Researcher: This site on a Fic family protein from Salicibibacter mixes arginine-bearing helices with loops that carry acidic and hydrophobic side chains. A binder has to accommodate both charges and the nonpolar surface between them. Ours is a nanobody, and numbering is sequential along each chain.

The target, possibly a single domain, is: MIFRVLTKGYITSVVTRPLTECLIRNIHSLILKGIDTDQAGAYRRQDVVITGASHSVTPHLKIADDLEELMRWYTSALENNKGHSIEIAAILHSKFVNIHPFLDGNGRTGRLLMNFELMRAGYLPVIIQVDDRQKYYEALDHAGVNNDYTMLIDMVASLEVGALEKYLELL

The starting nanobody is: QVQLVESGGGLVQAGGSLRLSCAASGFPFDDYDMYWYRQAPGKEREWVAAIDDSGRVAEYADSVKGRFTISRDNAKNTVYLQMNSLKPEDTAVYYCYVRYNGEYWGQGTQVTVSA

Predicted structure:
């Protein structure tokens, strides 16, 4: 799959450097390459609605500010060793998807950012399988509504253990 | 390979409701945002609604806000459009759409709203 190849190759080439807002836009551009060139890396210019009314995403006029705040949080978390790397990756993912900055591809971009941080920190990348998708959506909603990331962190940690177990089976 | 199959269209009186379905296959449905478009006779195809891959975030054209609701069931690889308070101007062929490794359209389902 082109997504897997681009993700793997891209992660290998950038794992040693910190995430930036520019890198987020470049990652989104790669995901939409050959699909929608006009929207690749471009923030939405319109507001969206929350299905089910659990919580709200960033108004389009505040996207740039909220992304800048996300990057300040991320830099601070890394520089001050605030939290376990799995916690940082999970919270980064939740905060990004709650901003929802693009018209298309926010989910794929957010999951790639999570795996970028996992791999940068020396962990294996994780894949949220079909059977795990309902739990994943519940964890995202819980984090967005309550600012309580424990469900998402626990899920990412469990996926990481599963990825390590599969890796050990190949040895 | 990619297949999008709409159903649930029909004839309904103004003020009525219909629920459209789009069964999707041939791509990783859970990873992709899904769209509804419509095309009235003699008009260009226009966007109606979008829903993100998680089903948590939706977007609507101004003409349908408050009347239409998009949803998805990722376990069934299906996207839905609940259309309430239908008006004659909603009469169109409704299309399911995805941007995957290209643009893919369903065959469409006819919705006709009589006065």
């Amino acid at each position: 799959m082109i997504f897997r190849v681009l993700t793997k190759g891209y992660i290998t080439s950038v794992v040693t450097r910190p995430l930036t807002e520019c890198l987020i836009r470049n990652i989104h551009s790669l995901i939409l390459k050959g699909i929608d060139t006009d929207q690749a890396g471009a923030y939405r210019r319109q507001d969206v609605v929350i299905t089910g009314a659990s919580h709200s995403v960033t108004p389009h006029l505040k996207i740039a500010d909220d992304l800048e705040e996300l990057m300040r949080w991320y830099t601070s978390a890394l520089e001050n060793n605030k939290g376990h790397s799995i916690e940082i990756a999970a919270i980064l993912h939740s905060k990004f998807v709650n901003i929802h900055p693009f018209l298309d591809g926010n989910g794929r971009t957010g999951r790639l950012l999570m795996n970028f941080e996992l791999m940068r920190a020396g962990y294996l990348p994780v894949i949220i399988q079909v059977d795990d998708r309902q739990k994943y959506y519940e964890a995202l909603d819980h984090a967005g509504v309550n600012n309580d990331y424990t469900m998402l962190i626990d899920m990412v940690a469990s996926l990481e253990v599963g990825a390590l177990e599969k890796y050990l089976e190949l040895l | 390979q990619v297949q999008l199959v709409e159903s649930g269209g029909g004839l309904v009186q103004a003020g009525g409701s219909l629920r459209l379905s789009c069964a999707a296959s041939g791509f990783p449905f859970d990873d992709y945002d899904m769209y509804w478009y419509r095309q009235a006779p003699g008009k260009e195809r226009e966007w109606v609604a979008a829903i993100d891959d998680s089903g948590r975030v939706a977007e609507y054209a101004d003409s349908v806000k408050g009347r239409f609701t998009i949803s998805r069931d990722n376990a069934k690889n299906t996207v839905y459009l609940q259309m309430n308070s239908l008006k004659p101007e909603d009469t169109a062929v409704y299309y399911c759409y995805v941007r995957y490794n290209g643009e893919y359209w369903g065959q469409g389902t006819q919705v006709t709203v009589s006065a």

Modeller: The structures here are computed, and every effect on binding is a judgement from a model's assessment of the interface, not a measurement.

Researcher: Take the nanobody's R56→F, in CDR2. R56 pairs its backbone with the target's T51, hydrogen bonds to H55 and rests against L140.

Modeller: That mutant ranks far worse, and the model cannot place it reliably. A rigid phenyl ring probably cannot replace a flexible side chain with a polar tip. The start remains the working design.

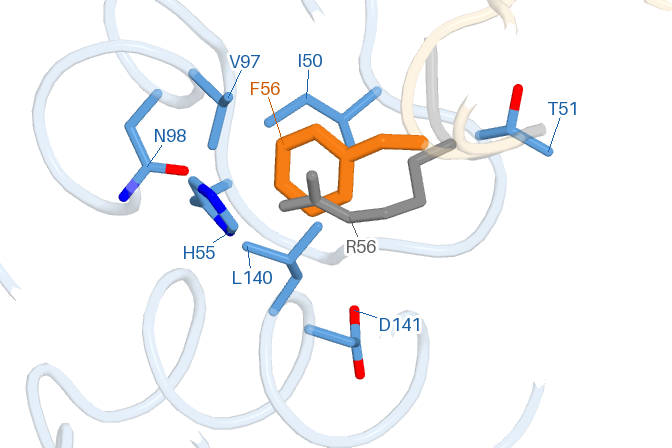
R56→F near target T51, H55, L140 and D141, with the old side chain gray, the new one orange and target residues blue. Only one of the repeated predictions is pictured each time, with dashes for its possible hydrogen bonds; a bond that most other predictions lack is treated as absent in the text.

Researcher: What about R99→K with N101→T, in CDR3? R99 lies against the target's I35 and forms a salt bridge with D36, while N101 only grazes I35.

Modeller: The pair is predicted to be beneficial, and both mutations enter the working design. K99 keeps the arginine's partners and adds a salt bridge to target D104, while T101 still just brushes I35. Lysine may fit better between the aspartates, but this mutant cannot apportion the credit.

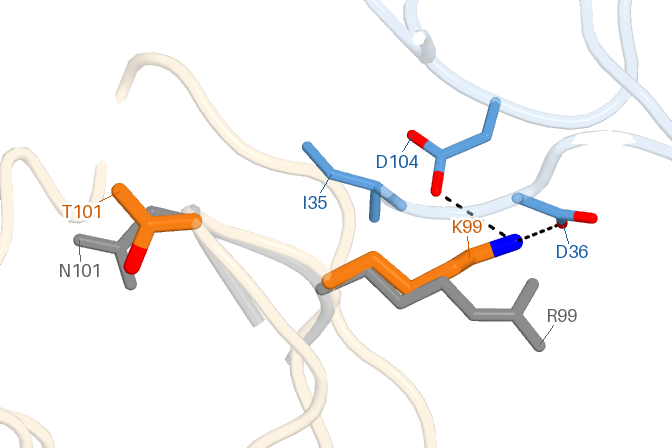
R99→K and N101→T with target I35, D36 and D104.

Researcher: And D31→E with A58→P? In CDR1, D31 forms salt bridges with the target's R111 and R133, and touches R108, bonding to it through the backbone. In CDR2, A58 makes a backbone hydrogen bond with target V49.

Modeller: Predicted binding is much weaker, with no dependable docking. Proline lacks the amide hydrogen used in backbone pairing, and glutamate may overshoot the arginines. Either could be responsible.

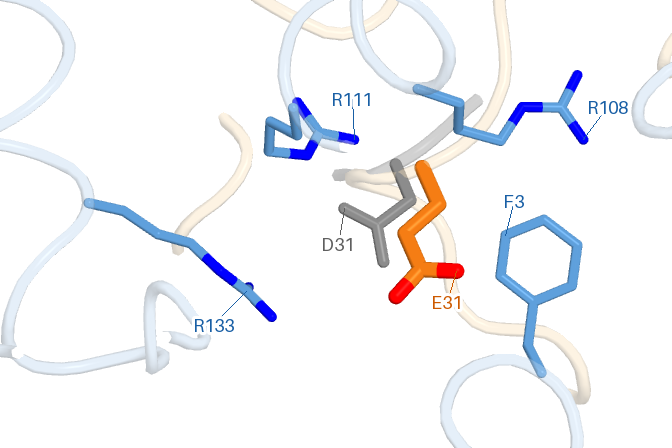
D31→E beside target R108, R111 and R133.

Researcher: How does D30→E fare? This CDR1 aspartate has a salt bridge and a backbone hydrogen bond to the target's R133.

Modeller: It ranks worse. E30 still touches R133 but loses both polar interactions, so the extra methylene seems to spoil the geometry despite preserving the charge.

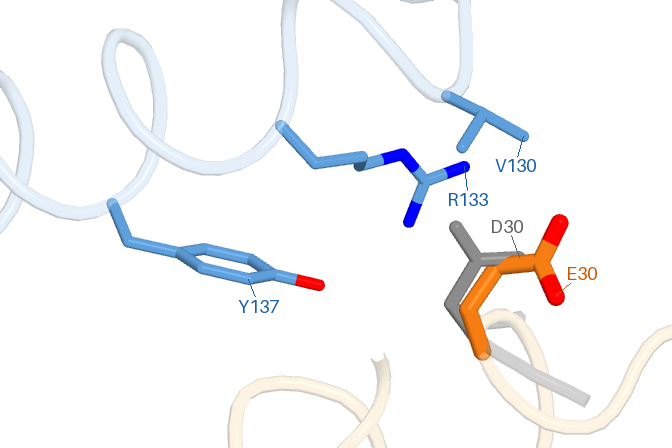
D30→E with target V130, R133 and Y137.

Researcher: Consider R56→Y. In the working design, R56 contacts the target's T51, H55 and L140, and also forms a salt bridge with D141.

Modeller: Tyrosine is predicted to be strongly deleterious, leaving the binding mode unresolved. Adding a hydroxyl does not rescue the ring, which suggests that this spot needs arginine's flexibility or charge.

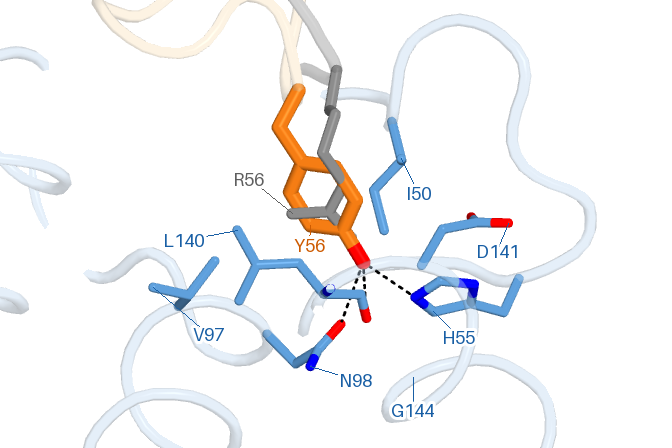
R56→Y among target H55, L140 and D141.

Researcher: What happens with D33→N in CDR1? D33 hydrogen bonds to the backbone of target G105 and sits against D104, a like charge.

Modeller: The mutant is far less likely to bind, by the model, which finds no convincing placement. Removing a repulsion looks attractive, but the carboxylate may matter more as an acceptor for the target's backbone.

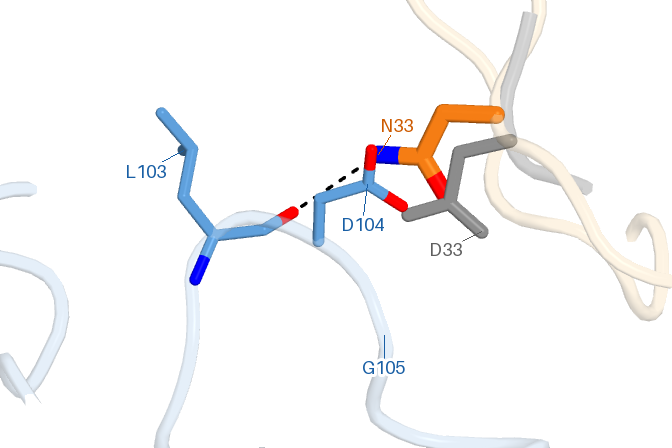
D33→N beside target L103, D104 and G105.

Researcher: Suppose D33→P comes with Y35→T. D33 has those contacts with G105 and D104, and the nanobody's Y35 hydrogen bonds to D104.

Modeller: Together they are predicted to impair binding severely, and the complex is uncertain. Proline has no polar side chain, and threonine is probably too short to reach D104, though their effects cannot be separated.

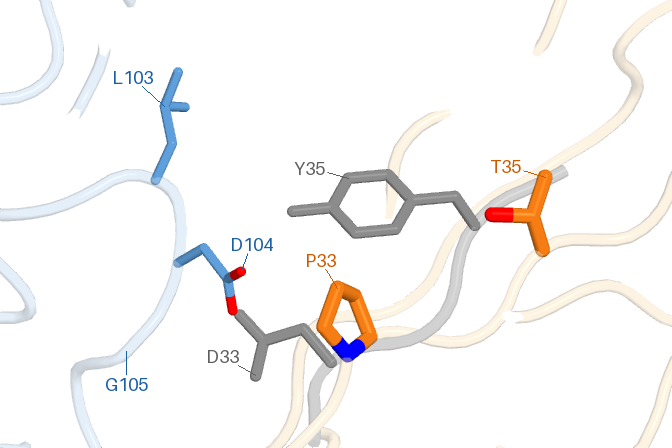
D33→P and Y35→T with target L103, D104 and G105.

Researcher: What about T101→S in CDR3, where the threonine only skims the target's I35?

Modeller: Predicted binding is weaker. S101 has no persistent contact with the target. Threonine's methyl group might supply a little packing or steady the loop, but so faint a contact explains little.

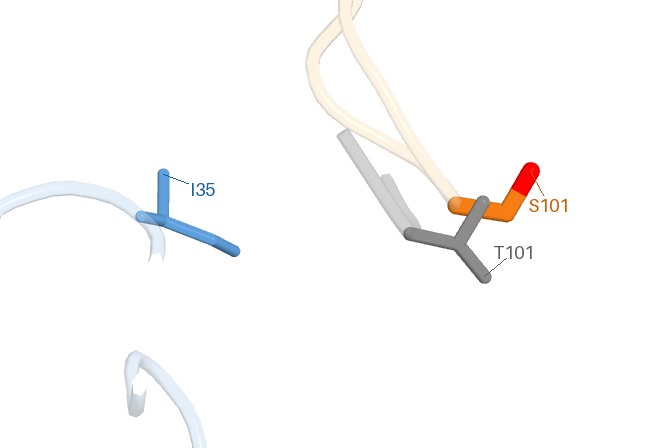
T101→S near target I35.

Researcher: And K99→N? The lysine lies along the target's I35 and forms salt bridges with D36 and D104.

Modeller: That ranks far worse, without a trustworthy arrangement of the chains. Asparagine is short and neutral, whereas lysine and arginine can both carry a positive charge to this acidic patch, which is likely what it requires.

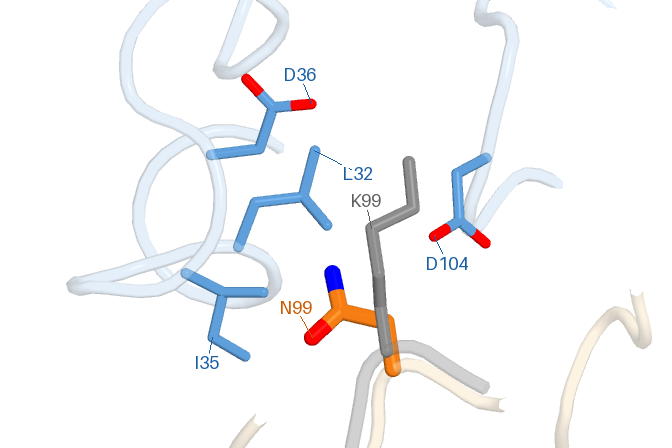
K99→N with target I35, D36 and D104.

Researcher: How about D33→L, replacing the aspartate that touches the target's D104 and bonds to G105?

Modeller: The mutation is predicted to be highly deleterious, and no reliable complex emerges. Leucine cannot accept a hydrogen bond. Every replacement tried here removes the carboxylate, so that group appears worth keeping despite its acidic neighbour.

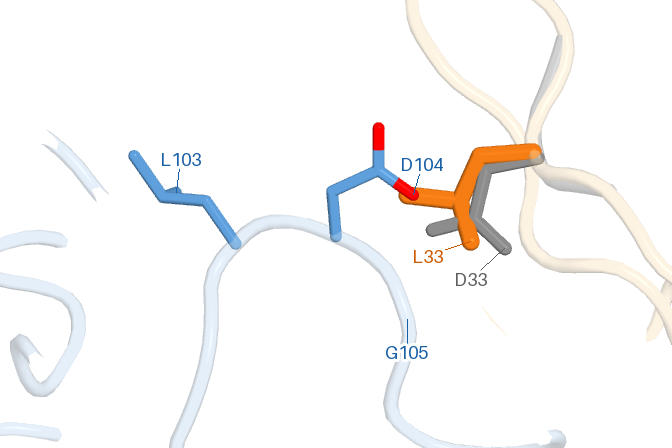
D33→L laid onto the working design's pose, with target L103, D104 and G105.

Researcher: Take E59→L in CDR2. The glutamate hydrogen bonds to the target's Q46 and lies against both Q46 and V48.

Modeller: Leucine is predicted to improve binding greatly and joins the working design. L59 touches the same residues without the hydrogen bond. A nonpolar side chain probably suits V48 better and avoids the cost of stripping water from a charge. Elsewhere, Y35 settles against target D104, D53 gains a backbone bond to Y137, and R56 trades packing with L140 for D141. The framework's N74 loses its bond to Y137.

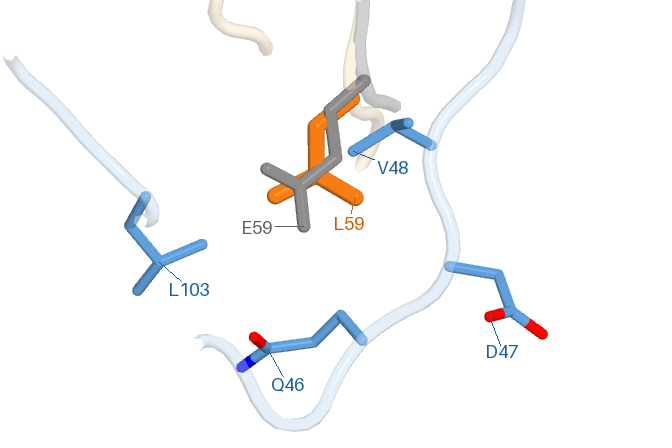
E59→L with target Q46, D47, V48 and L103.

Researcher: What does Y35→H do? This CDR1 tyrosine both hydrogen bonds to the target's D104 and presses against it.

Modeller: The mutant ranks worse. H35 retains both interactions, so the local contacts do not explain it. The nanobody's W47 gains contact with target Q46 and L103, and L59 with R44, while G55 and R56 lose backbone bonding to T51. The smaller ring may let the binder shift at CDR2's expense.

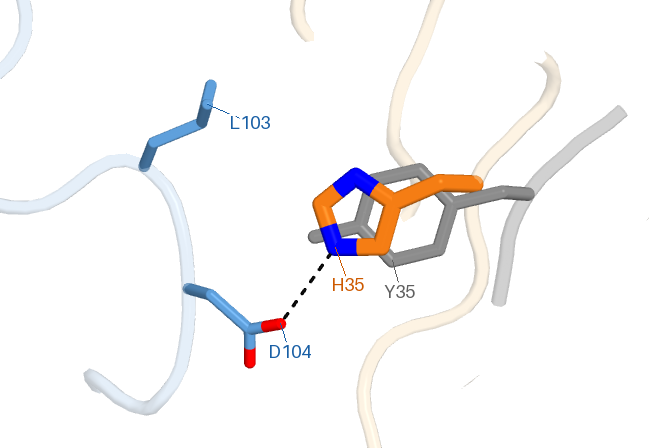
Y35→H beside target L103 and D104.

Researcher: And D53→Q in CDR2? D53 has a salt bridge with the target's R111 and a backbone hydrogen bond to Y137.

Modeller: Predicted binding is far weaker. Q53 makes only glancing contact with G107, R111 and Y137. The nanobody's D30 regains a salt bridge to R133, but that apparently cannot make up for losing a short acid at R111.

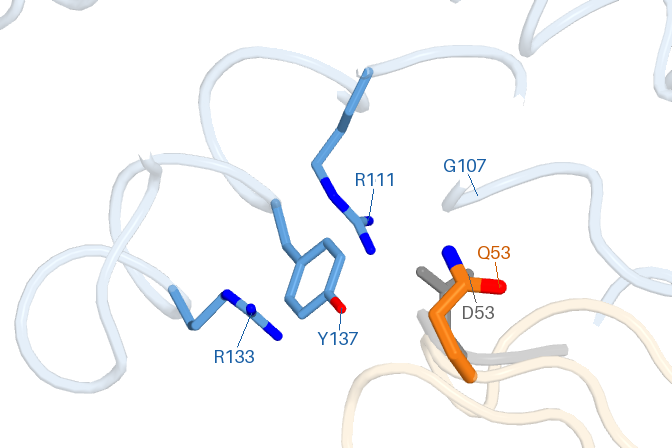
D53→Q with target G107, R111, R133 and Y137.

Researcher: Consider G55→S, also in CDR2. The glycine's backbone hydrogen bonds to the target's T51.

Modeller: Serine makes the nanobody less likely to bind, by the model. S55 hardly reaches T51, and L59 loses contact with Q46, although N74 recovers its bond to Y137. Glycine may permit a backbone turn that serine disfavors.

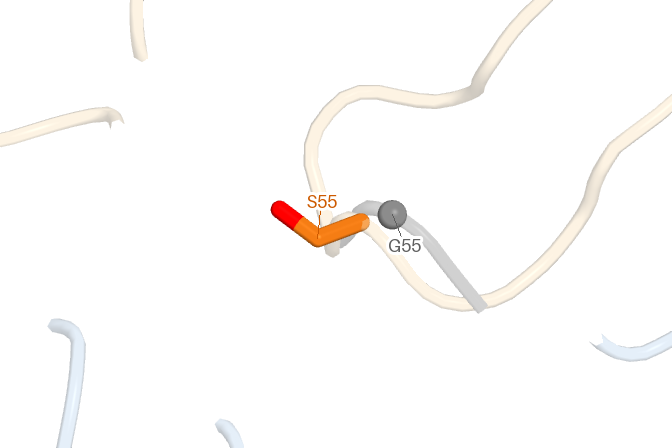
G55→S, with no target residue close enough to be drawn.

Researcher: What about D30→V? In the current working design, D30 rests on the target's R133 and makes a backbone hydrogen bond to Y137.

Modeller: It is predicted to be beneficial and is carried into the working design. V30 nestles against target V130 and R133, with its backbone now bonded to R133, and D53 gains a hydrogen bond to Y137. Given the glutamate result, this position seems to profit more from compact nonpolar packing than from negative charge.

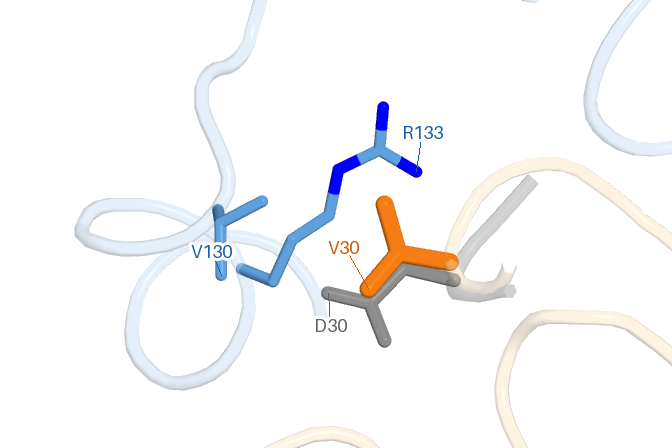
D30→V with target V130 and R133.

Researcher: How does Y32→K fare? The CDR1 tyrosine lies against the target's R108.

Modeller: It ranks far worse, and the model cannot settle on a docking. An aromatic ring can stack with arginine, whereas lysine gives up that surface and probably brings charge repulsion.

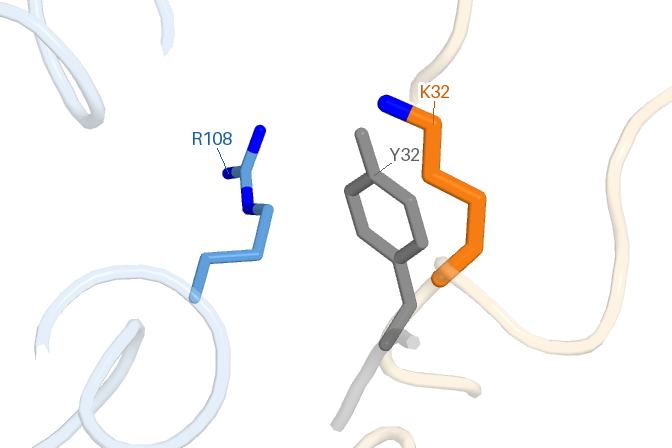
Y32→K beside target R108.

Researcher: And V30→I? The valine contacts the target's V130 and R133, with a backbone bond to R133.

Modeller: That is predicted to be neutral, so valine stays. I30 makes the same contacts, while D53 loses a hydrogen bond to Y137. There seems to be room for the extra carbon but no reward for it.

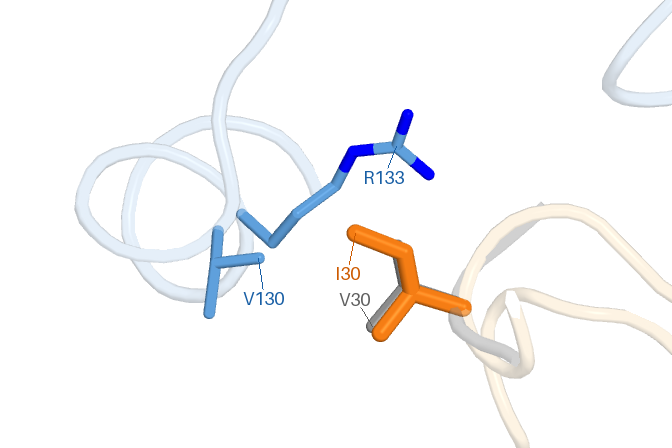
V30→I with target V130 and R133.

Researcher: Which design comes out best overall?

Modeller: The one carrying D30→V, E59→L, R99→K and N101→T. It ranks far better than the start, and its interface is predicted with confidence.

Its sequence is: QVQLVESGGGLVQAGGSLRLSCAASGFPFVDYDMYWYRQAPGKEREWVAAIDDSGRVALYADSVKGRFTISRDNAKNTVYLQMNSLKPEDTAVYYCYVKYTGEYWGQGTQVTVSA

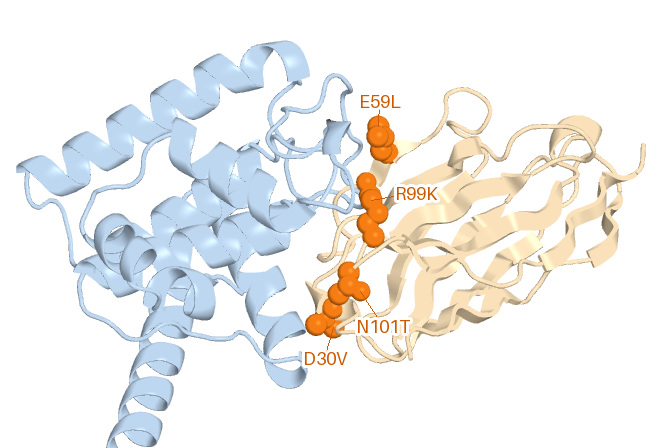
The whole final complex, with the target pale blue, the nanobody pale orange and side chains that differ from the start as orange spheres.

Researcher: So what does this target want from a binder?

Modeller: The predictions favor charges matched patch by patch. The binder's short acids D31 and D53 face target R111 and R133, and aromatic Y32 covers R108. At the acidic loops, a long positive side chain, here K99, spans target D36 and D104. Binder Y35 bonds to D104, and D33 to the backbone of G105.

They also favor aliphatic side chains beside the target's valines: valine or isoleucine at binder position 30 against V130, and leucine at 59 against V48. In CDR2, the backbones of G55, R56 and A58 hold target T51 and V49. Arginine is preferred at 56, although its side chain has no steady contact in the final complex, and threonine is preferred to serine at 101.

By the model, the things to avoid are aromatic rings at 56, lysine facing R108, and neutralizing 33, 53 or 99. Even modest swaps, such as glutamate at 30, histidine at 35 or serine at 55, are predicted to weaken binding.